Designing a helical minibinder for an acidic surface with exposed hydrophobic groups

The site on the Halobacterial output domain-containing protein from Micrococcaceae posed a mixed chemical problem. Aspartates and glutamates, which are costly to strip of water, lay beside exposed tyrosine, valine and proline side chains. A binder had to cover the nonpolar surface while accommodating the charges around it.

Target sequence: MPSSPSAEPAETFASSPIDDAVSACGVDGTEGVQVGDEGRSISISTEGAESSGAPYAALVCVLDELEVSDSIVSRMDSTRALDGNLSGEWGDFSASWGYHPDSGMNVVIEIADQR

Starting binder, 94 residues: NERKERRKKRLIRLLKMAIMNQIEYIFEKKGIDDEGFKEYVEELFDNAGDVEEFRDVLEELLKEMVQRIVERYDDDEELKRFKKMFENLLKDLQ

Co-folded model of the target and the binder:
């Protein structure tokens, strides 16, 4: 149970680190980029053979603004379609991702906040 | 400078991942067993030292894929989709 829920209206943040990354990268409204959970998650889907999607530059910019670790990037750039979905964590974030030839690179990042 | 260079290197690494997966997919669907071409493509990417060189490699690779595969299999829809995806990746490097 939350030990000290504040009276903050609607449990909103003025901005989250995800909102800040979206603003810094200029990707608000970009196809394939969707912020969810009131700024606590982001979904980025790049172009695949059967679908349009976000540019890879948008994915990289968001990851960089969220200070992704080199180890997570190395796992992402080694992803094979046969691996299915993979997951990892860095800082305050957790992510899951996969590559599918038809739908591209599909990444979900969320704030992994126990705190 | 160093942050911009890191971001560019990460972009190239992810684009290489995507392209190699697509080549594997097409080779599997077409029944092509050409490890020599896959090794050739790996070497092309290894020789690209920056974004502009990487873009040149992508353009050359697209031409080679079109010439070898699309001309042989006229009107192949999967290769047309692959070509479109490659062209969109080239725009991403702009």
């Amino acid at each position: 149970m939350p030990s000290s829920p504040s009276a903050e209206p609607a449990e909103t943040f003025a901005s989250s680190p995800i909102d800040d990354a979206v603003s810094a990268c200029g990707v608000d409204g970009t196809e394939g980029v969707q912020v969810g959970d009131e700024g606590r998650s982001i979904s980025i889907s790049t172009e695949g053979a059967e679908s349009s999607g976000a540019p890879y530059a948008a994915l990289v910019c968001v990851l960089d603004e969220l200070e992704v670790s080199d180890s997570i990037v190395s796992r992402m750039d080694s992803t094979r379609a046969l691996d299915g979905n993979l997951s990892g964590e860095w800082g305050d974030f957790s992510a899951s991702w996969g590559y599918h030839p038809d739908s591209g690179m599909n990444v979900v990042i969320e704030i992994a906040d126990q705190r | 400078n160093e942050r911009k260079e890191r971001r560019k290197k990460r972009l190239i690494r992810l684009l290489k991942m995507a392209i190699m997966n697509q080549i594997e997919y097409i080779f599997e669907k077409k029944g092509i067993d050409d490890e020599g071409f896959k090794e050739y493509v790996e070497e092309l990417f290894d020789n690209a030292g920056d974004v502009e060189e990487f873009r040149d490699v992508l353009e050359e690779l697209l031409k080679e894929m079109v010439q070898r595969i699309v001309e042989r299999y006229d009107d192949d829809e999967e290769l047309k989709r692959f070509k479109k995806m490659f062209e969109n990746l080239l725009k991403d490097l702009q």

The binder's helix 1 ran from the target's Asp64 and Glu65, across Tyr56, to Tyr99 and Pro101. Its helix 4 met Tyr56 and the target loop around Glu47. A model that predicts structures supplied every structure and binding outcome here, and none was measured.

Each mutant was built on the best design so far, called the current lead, and compared with it. Edited residues always belong to the binder, and the partners they touch to the target.

1. The first mutant had histidine in place of Met85, a helix 4 residue that only grazed the target's Gly48. Predicted binding was improved, and this became the current lead. His85 lay against Glu47, Gly48 and Ala49 and hydrogen-bonded to Glu47, while the binder's Tyr25 gained contacts with His100 and Asp102. A polar ring probably suited this acidic loop better than methionine did.

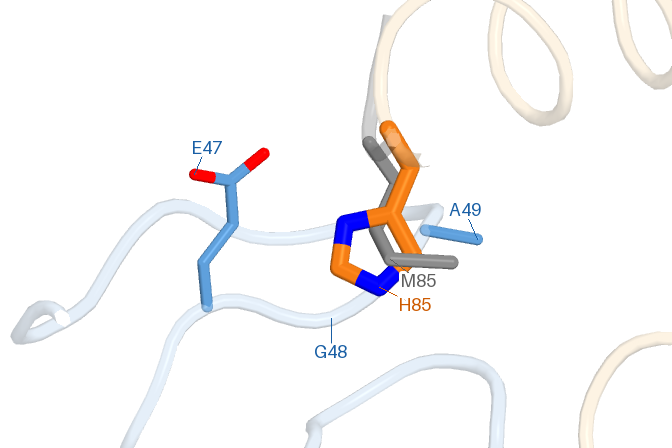
Histidine (orange) in place of Met85 (gray), with the target's Glu47, Gly48 and Ala49 in blue. Throughout, dashed lines are the polar contacts of just the one model drawn; the description keeps to bonds found in a majority of the models.

2. Histidine went in place of Gln22, tyrosine in place of Arg81, and glutamine in place of Asp92. Gln22 had hydrogen-bonded to Tyr99 and the Pro101 backbone; on helix 4, Arg81 had paired with Glu50, and Asp92 had bonded to the Tyr56 backbone. The mutant ranked far worse. Gln92 kept its backbone bond, but the other two positions lost their polar interactions, and either loss could have mattered.

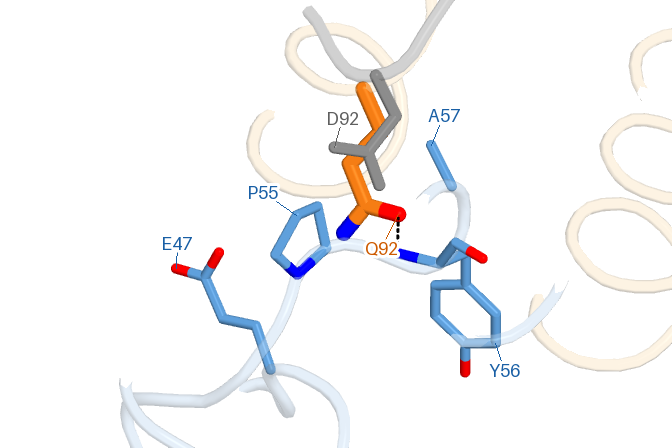
Glutamine in place of Asp92, beside the target's Pro55 and Tyr56.

3. Lysine was put in place of Leu14, which rested on Tyr56, Met76 and Asp77 from the middle of helix 1. Predicted binding was essentially unchanged, and leucine stayed. Lys14 touched Tyr56, Leu59 and Met76 and formed a salt bridge with Asp77. Its hydrocarbon stem apparently stood in for leucine while the acid compensated its charge.

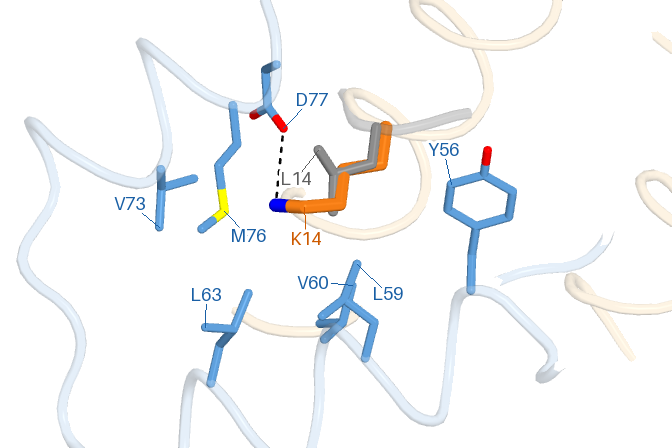
Lysine in place of Leu14, among the target's Tyr56, Leu59, Met76 and Asp77.

4. This mutant carried tyrosine in place of Ala18, a helix 1 residue nestled against Tyr56 and Tyr99. Predicted affinity decreased sharply. The ring touched both tyrosines and bonded to the Glu47 backbone, but the binder's Met17 lost Tyr99 and its Asn21 lost a bond to Ala81. The added bulk probably disturbed the seating of the helix.

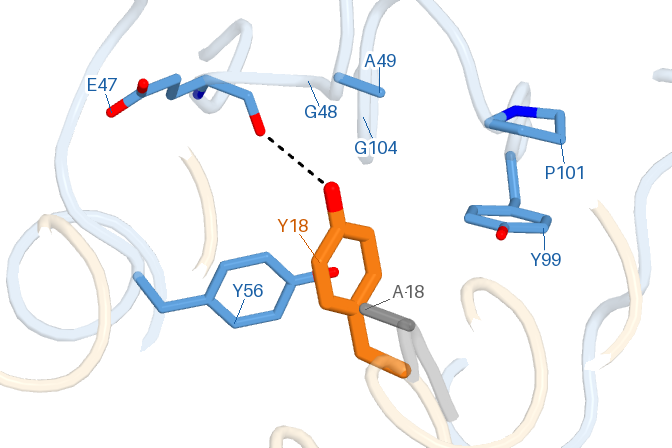
Tyrosine in place of Ala18, with the target's Glu47, Tyr56 and Tyr99.

5. Lysine went in place of Arg3, which formed salt bridges with Asp64 and Glu65 at the start of helix 1. The mutant ranked about level with the current lead and was not kept. Lys3 paired only with Glu65, suggesting that the bridge from here to Asp64 was dispensable.

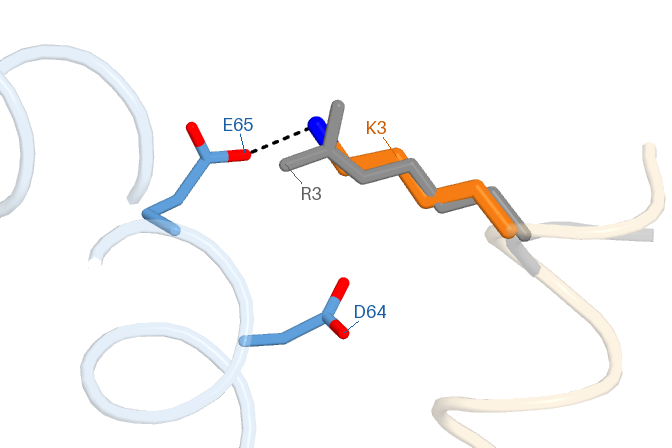
Lysine in place of Arg3, near the target's Asp64 and Glu65.

6. Lysine in place of Arg3 was combined with valine in place of Met17 and asparagine in place of His85. Met17 had touched Asp77 and Tyr99, and His85 had bonded to Glu47. The calculation strongly disfavored this mutant. Val17 fell short of Tyr99, Asn85 bonded to the Gly48 backbone instead of Glu47, and the binder's Gln22 lost Pro101. Since lysine alone had been neutral, the other edits were the likelier causes.

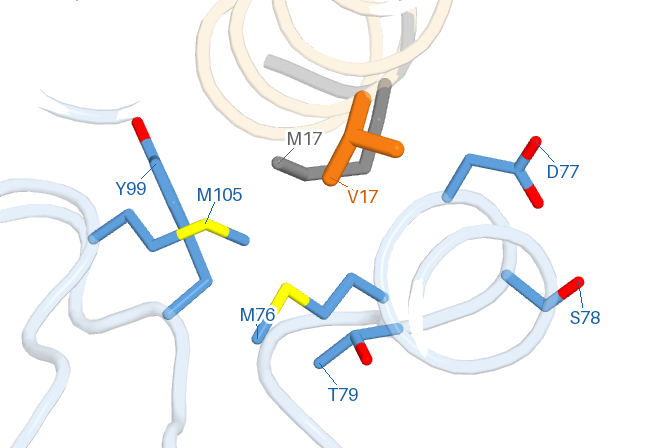
Valine in place of Met17, with the target's Asp77 and Tyr99.

7. On helix 4, tryptophan was tried in place of Asn88, a hydrogen-bond partner of Glu47. Predicted binding was reduced. Trp88 lay against Glu47 and Pro55, but neither it nor the binder's His85 bonded to Glu47. Covering a carboxylate while removing its partners probably carried a penalty.

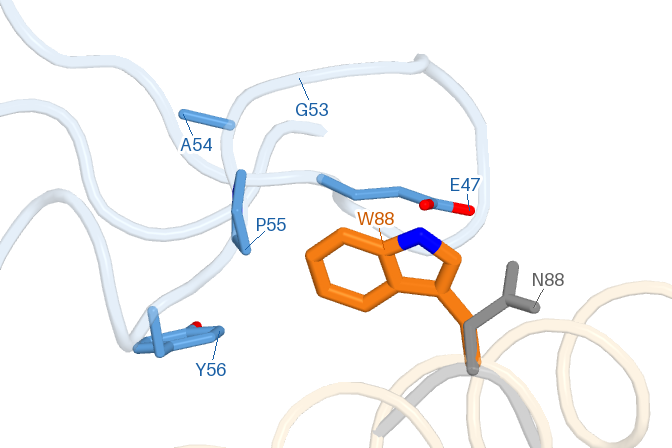
Tryptophan in place of Asn88, beside the target's Glu47 and Pro55.

8. The edits were lysine in place of Arg7, histidine in place of Leu14, and alanine in place of Tyr25. Arg7 had paired with Asp64 and Glu65, Leu14 had touched Tyr56, Met76 and Asp77, and Tyr25 had covered the Pro101 loop. The mutant scored far below the current lead. It could not be placed reliably on the target, so contacts offered no explanation.

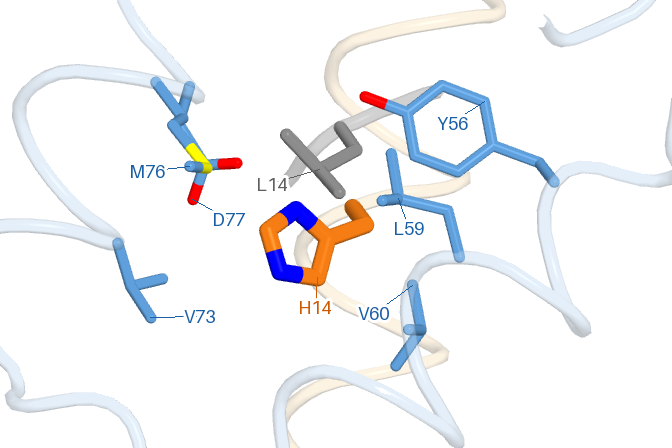
Histidine in place of Leu14, with the target's Tyr56, Met76 and Asp77.

9. Asparagine went in place of Arg13, valine in place of Gln22, and tryptophan in place of Asp92. The old residues had made polar interactions with Ser74 and Asp77, with Tyr99 and Pro101, and with Tyr56, respectively. Predicted affinity decreased. Asn13 still touched Asp77 and Trp92 touched Pro55, while Val22 merely brushed its neighbors. All three lost their polar bonds, a plausible cause that could not be assigned to one edit.

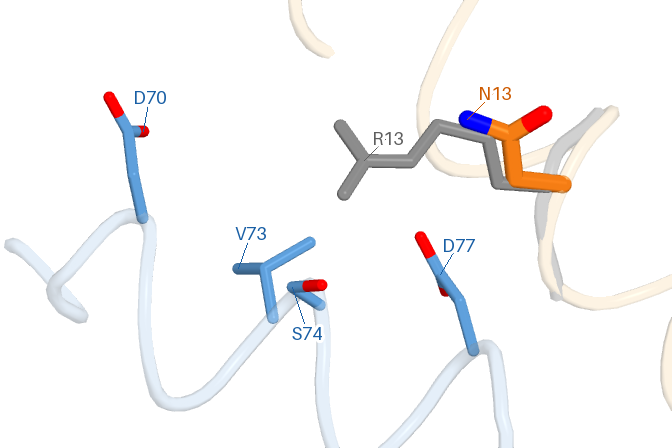
Asparagine in place of Arg13, near the target's Ser74 and Asp77.

10. This mutant had methionine in place of Arg10, tyrosine in place of Met17, and tyrosine in place of His85. Arg10 had bridged Asp64 and Asp70, Met17 had touched Asp77 and Tyr99, and His85 had bonded to Glu47. It ranked worse. Met10 lay on Val60 and Val73, and Tyr17 bonded to the Thr79 backbone, but this apparently did not repay the lost salt bridges and Glu47 bond.

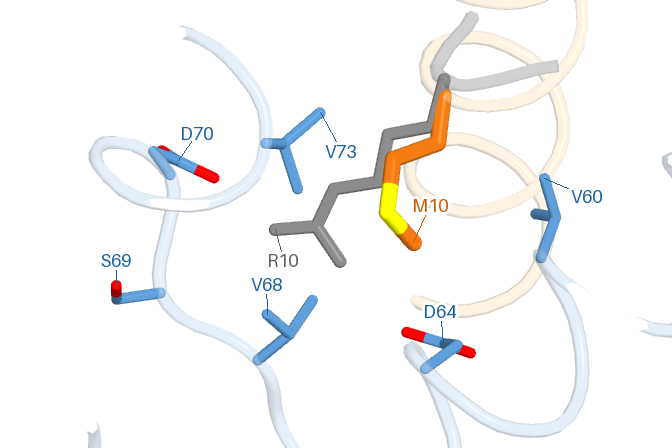
Methionine in place of Arg10, among the target's Val60, Asp64, Asp70 and Val73.

11. Histidine in place of Arg10 came with isoleucine in place of Leu11 and leucine in place of Arg13. The arginines had paired with Asp64, Asp70 and Asp77, and Leu11 had touched Tyr56 and Val60. Predicted binding was reduced. His10 hydrogen-bonded to Asp64, and Ile11 traded Tyr56 for Ala57. Salt bridges vanished at both arginine positions and at the binder's Arg3, suggesting poorer charge matching.

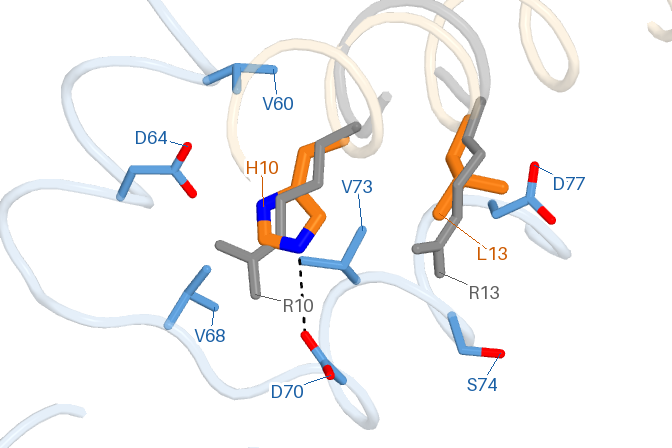
Histidine in place of Arg10 and leucine in place of Arg13, with the target's Asp64, Asp70 and Asp77.

12. Methionine went in place of Arg7, aspartate in place of Arg81, and glutamine in place of Asp92. Arg7 had lain across Val60 and Cys61 and paired with Asp64 and Glu65, Arg81 had paired with Glu50, and Asp92 had met Pro55 and the Tyr56 backbone. Predicted affinity increased, and all three edits joined His85 in the current lead. Met7 kept the packing without the salt bridges, Asp81 had no stable partner, and Gln92 preserved the old contacts. Methionine may have suited the nonpolar patch, but the contacts did not clearly explain the gain, and no edit was tested alone.

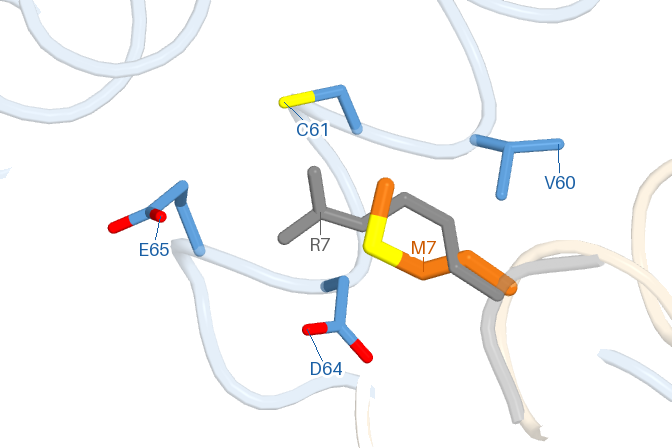
Methionine in place of Arg7, with the target's Val60, Cys61, Asp64 and Glu65.

13. Valine was put in place of Arg10, which touched Val60 and Val73 and bridged Asp64 and Asp70. The mutant scored below the current lead. Val10 kept both nonpolar neighbors, so the missing salt bridges were the likely cause.

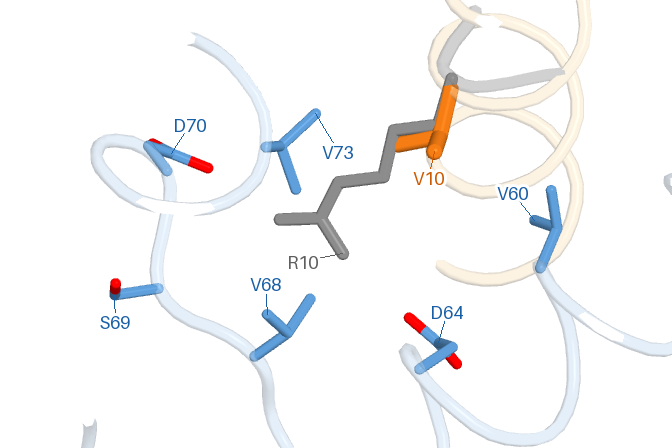
Valine in place of Arg10, among the target's Val60, Asp64, Asp70 and Val73.

14. Histidine was tried in place of Tyr25, which in the current lead rested on Pro101 from far along helix 1. The calculation disfavored it. His25 still touched Pro101, and hydrogen bonds appeared elsewhere, so the contacts left this result unexplained.

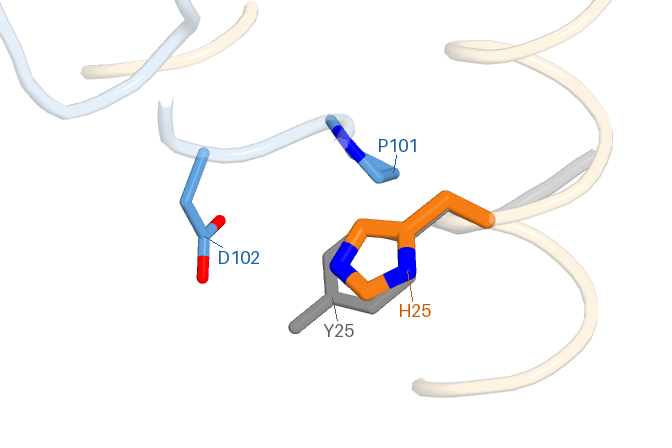
Histidine in place of Tyr25, beside the target's Pro101 and Asp102.

15. The edits were valine in place of Ala18, histidine in place of Gln22, and methionine in place of Leu89. Ala18 had touched Tyr56 and Tyr99, Gln22 had bonded to Tyr99 and Pro101, and Leu89 had touched Tyr56. Predicted binding was greatly reduced. Val18 kept both tyrosines, but His22 lost the hydrogen bonds and Met89 made no lasting contact. Several faults may have combined.

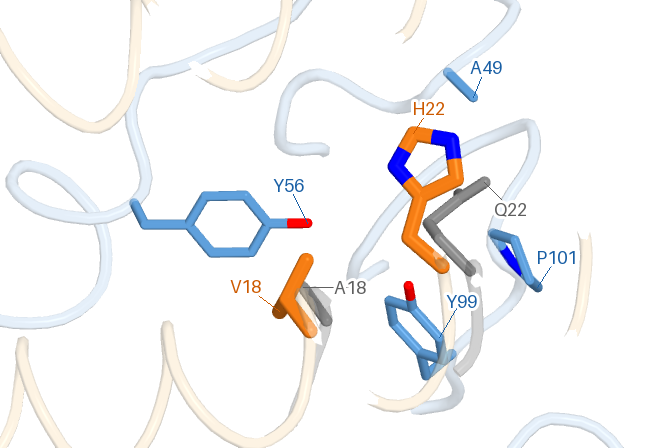
Histidine in place of Gln22 and valine in place of Ala18, with the target's Tyr56, Tyr99 and Pro101.

16. Methionine alone went in place of Leu89, which met Tyr56 from helix 4. The mutant ranked worse. Met89 again found no steady partner, the binder's Leu11 lost Val60, and its His85 lost the Glu47 bond. Branched leucine probably fitted the ring better than flexible methionine.

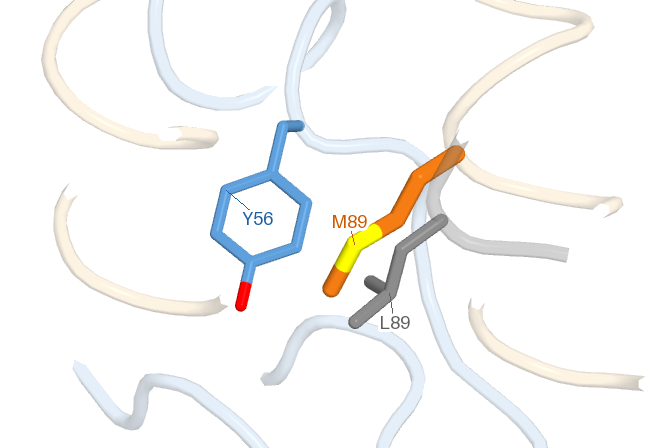
Methionine in place of Leu89, near the target's Tyr56.

17. This mutant had tyrosine in place of Arg6, valine in place of Leu15, and glycine in place of Ala18. Arg6 had paired with Asp64, Leu15 had touched Tyr56, and Ala18 had touched Tyr56 and Tyr99. Predicted affinity decreased steeply. Tyr6 and Val15 hardly reached the target, Gly18 made only a backbone bond to Tyr99, and the binder's Arg10 lost its salt bridges. Thinner packing, lost charge pairing and glycine's low helix propensity could all have contributed.

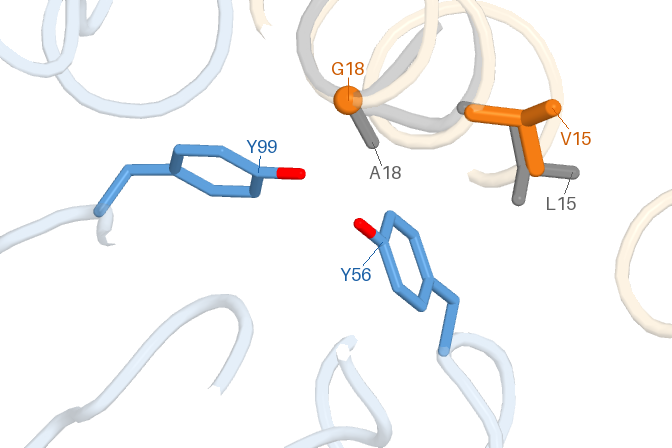
Glycine in place of Ala18 and valine in place of Leu15, with the target's Tyr56 and Tyr99.

18. Histidine alone went in place of Gln22, the hydrogen-bond partner of Tyr99 and the Pro101 backbone. The mutant scored far below the current lead. His22 lay against Ala49 instead, and the binder's His85 lost Glu47. The rigid ring probably could not reproduce glutamine's bonding geometry, and this edit could explain much of the decline in mutants 2 and 15.

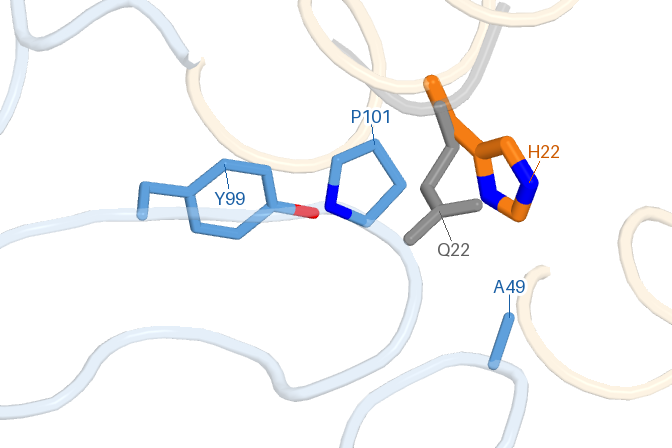
Histidine in place of Gln22, with the target's Ala49, Tyr99 and Pro101.

The best design was mutant 12, which carried Met7, Asp81, His85 and Gln92. It ranked far better than the starting binder, and its interface was predicted with confidence.

Final sequence: NERKERMKKRLIRLLKMAIMNQIEYIFEKKGIDDEGFKEYVEELFDNAGDVEEFRDVLEELLKEMVQRIVERYDDDEELKDFKKHFENLLKQLQ

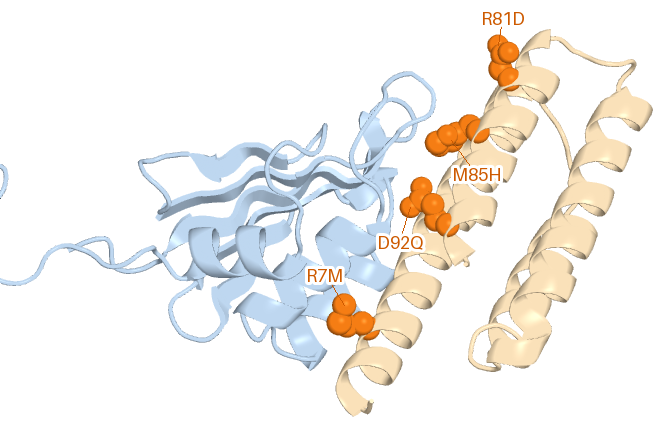
The final complex, with the target pale blue, the binder pale orange and the side chains that differ from the start as orange spheres.

The predictions favored a binder whose helix 1 carried most of the interface. The clearest preferences were glutamine at position 22, bonding to the target's Tyr99 and Pro101, and a small alanine at 18, against its Tyr56 and Tyr99. Arginine was favored at 10, between the target's Asp64 and Asp70, and tyrosine over histidine at 25. Positions 3 and 14 tolerated lysine, and 7 accepted methionine alongside other edits. On helix 4, the calculation favored histidine at 85 and asparagine at 88, both able to donate hydrogen bonds to the target's Glu47, and leucine at 89 against its Tyr56.

The edits to avoid, by these predictions, were bulky rings at 18 or 88, histidine at 22, methionine at 89 and loss of the charge at 10. Support for keeping the binder's Arg6, Leu11, Arg13, Leu15 and Met17 was weaker, because they were changed only in combination.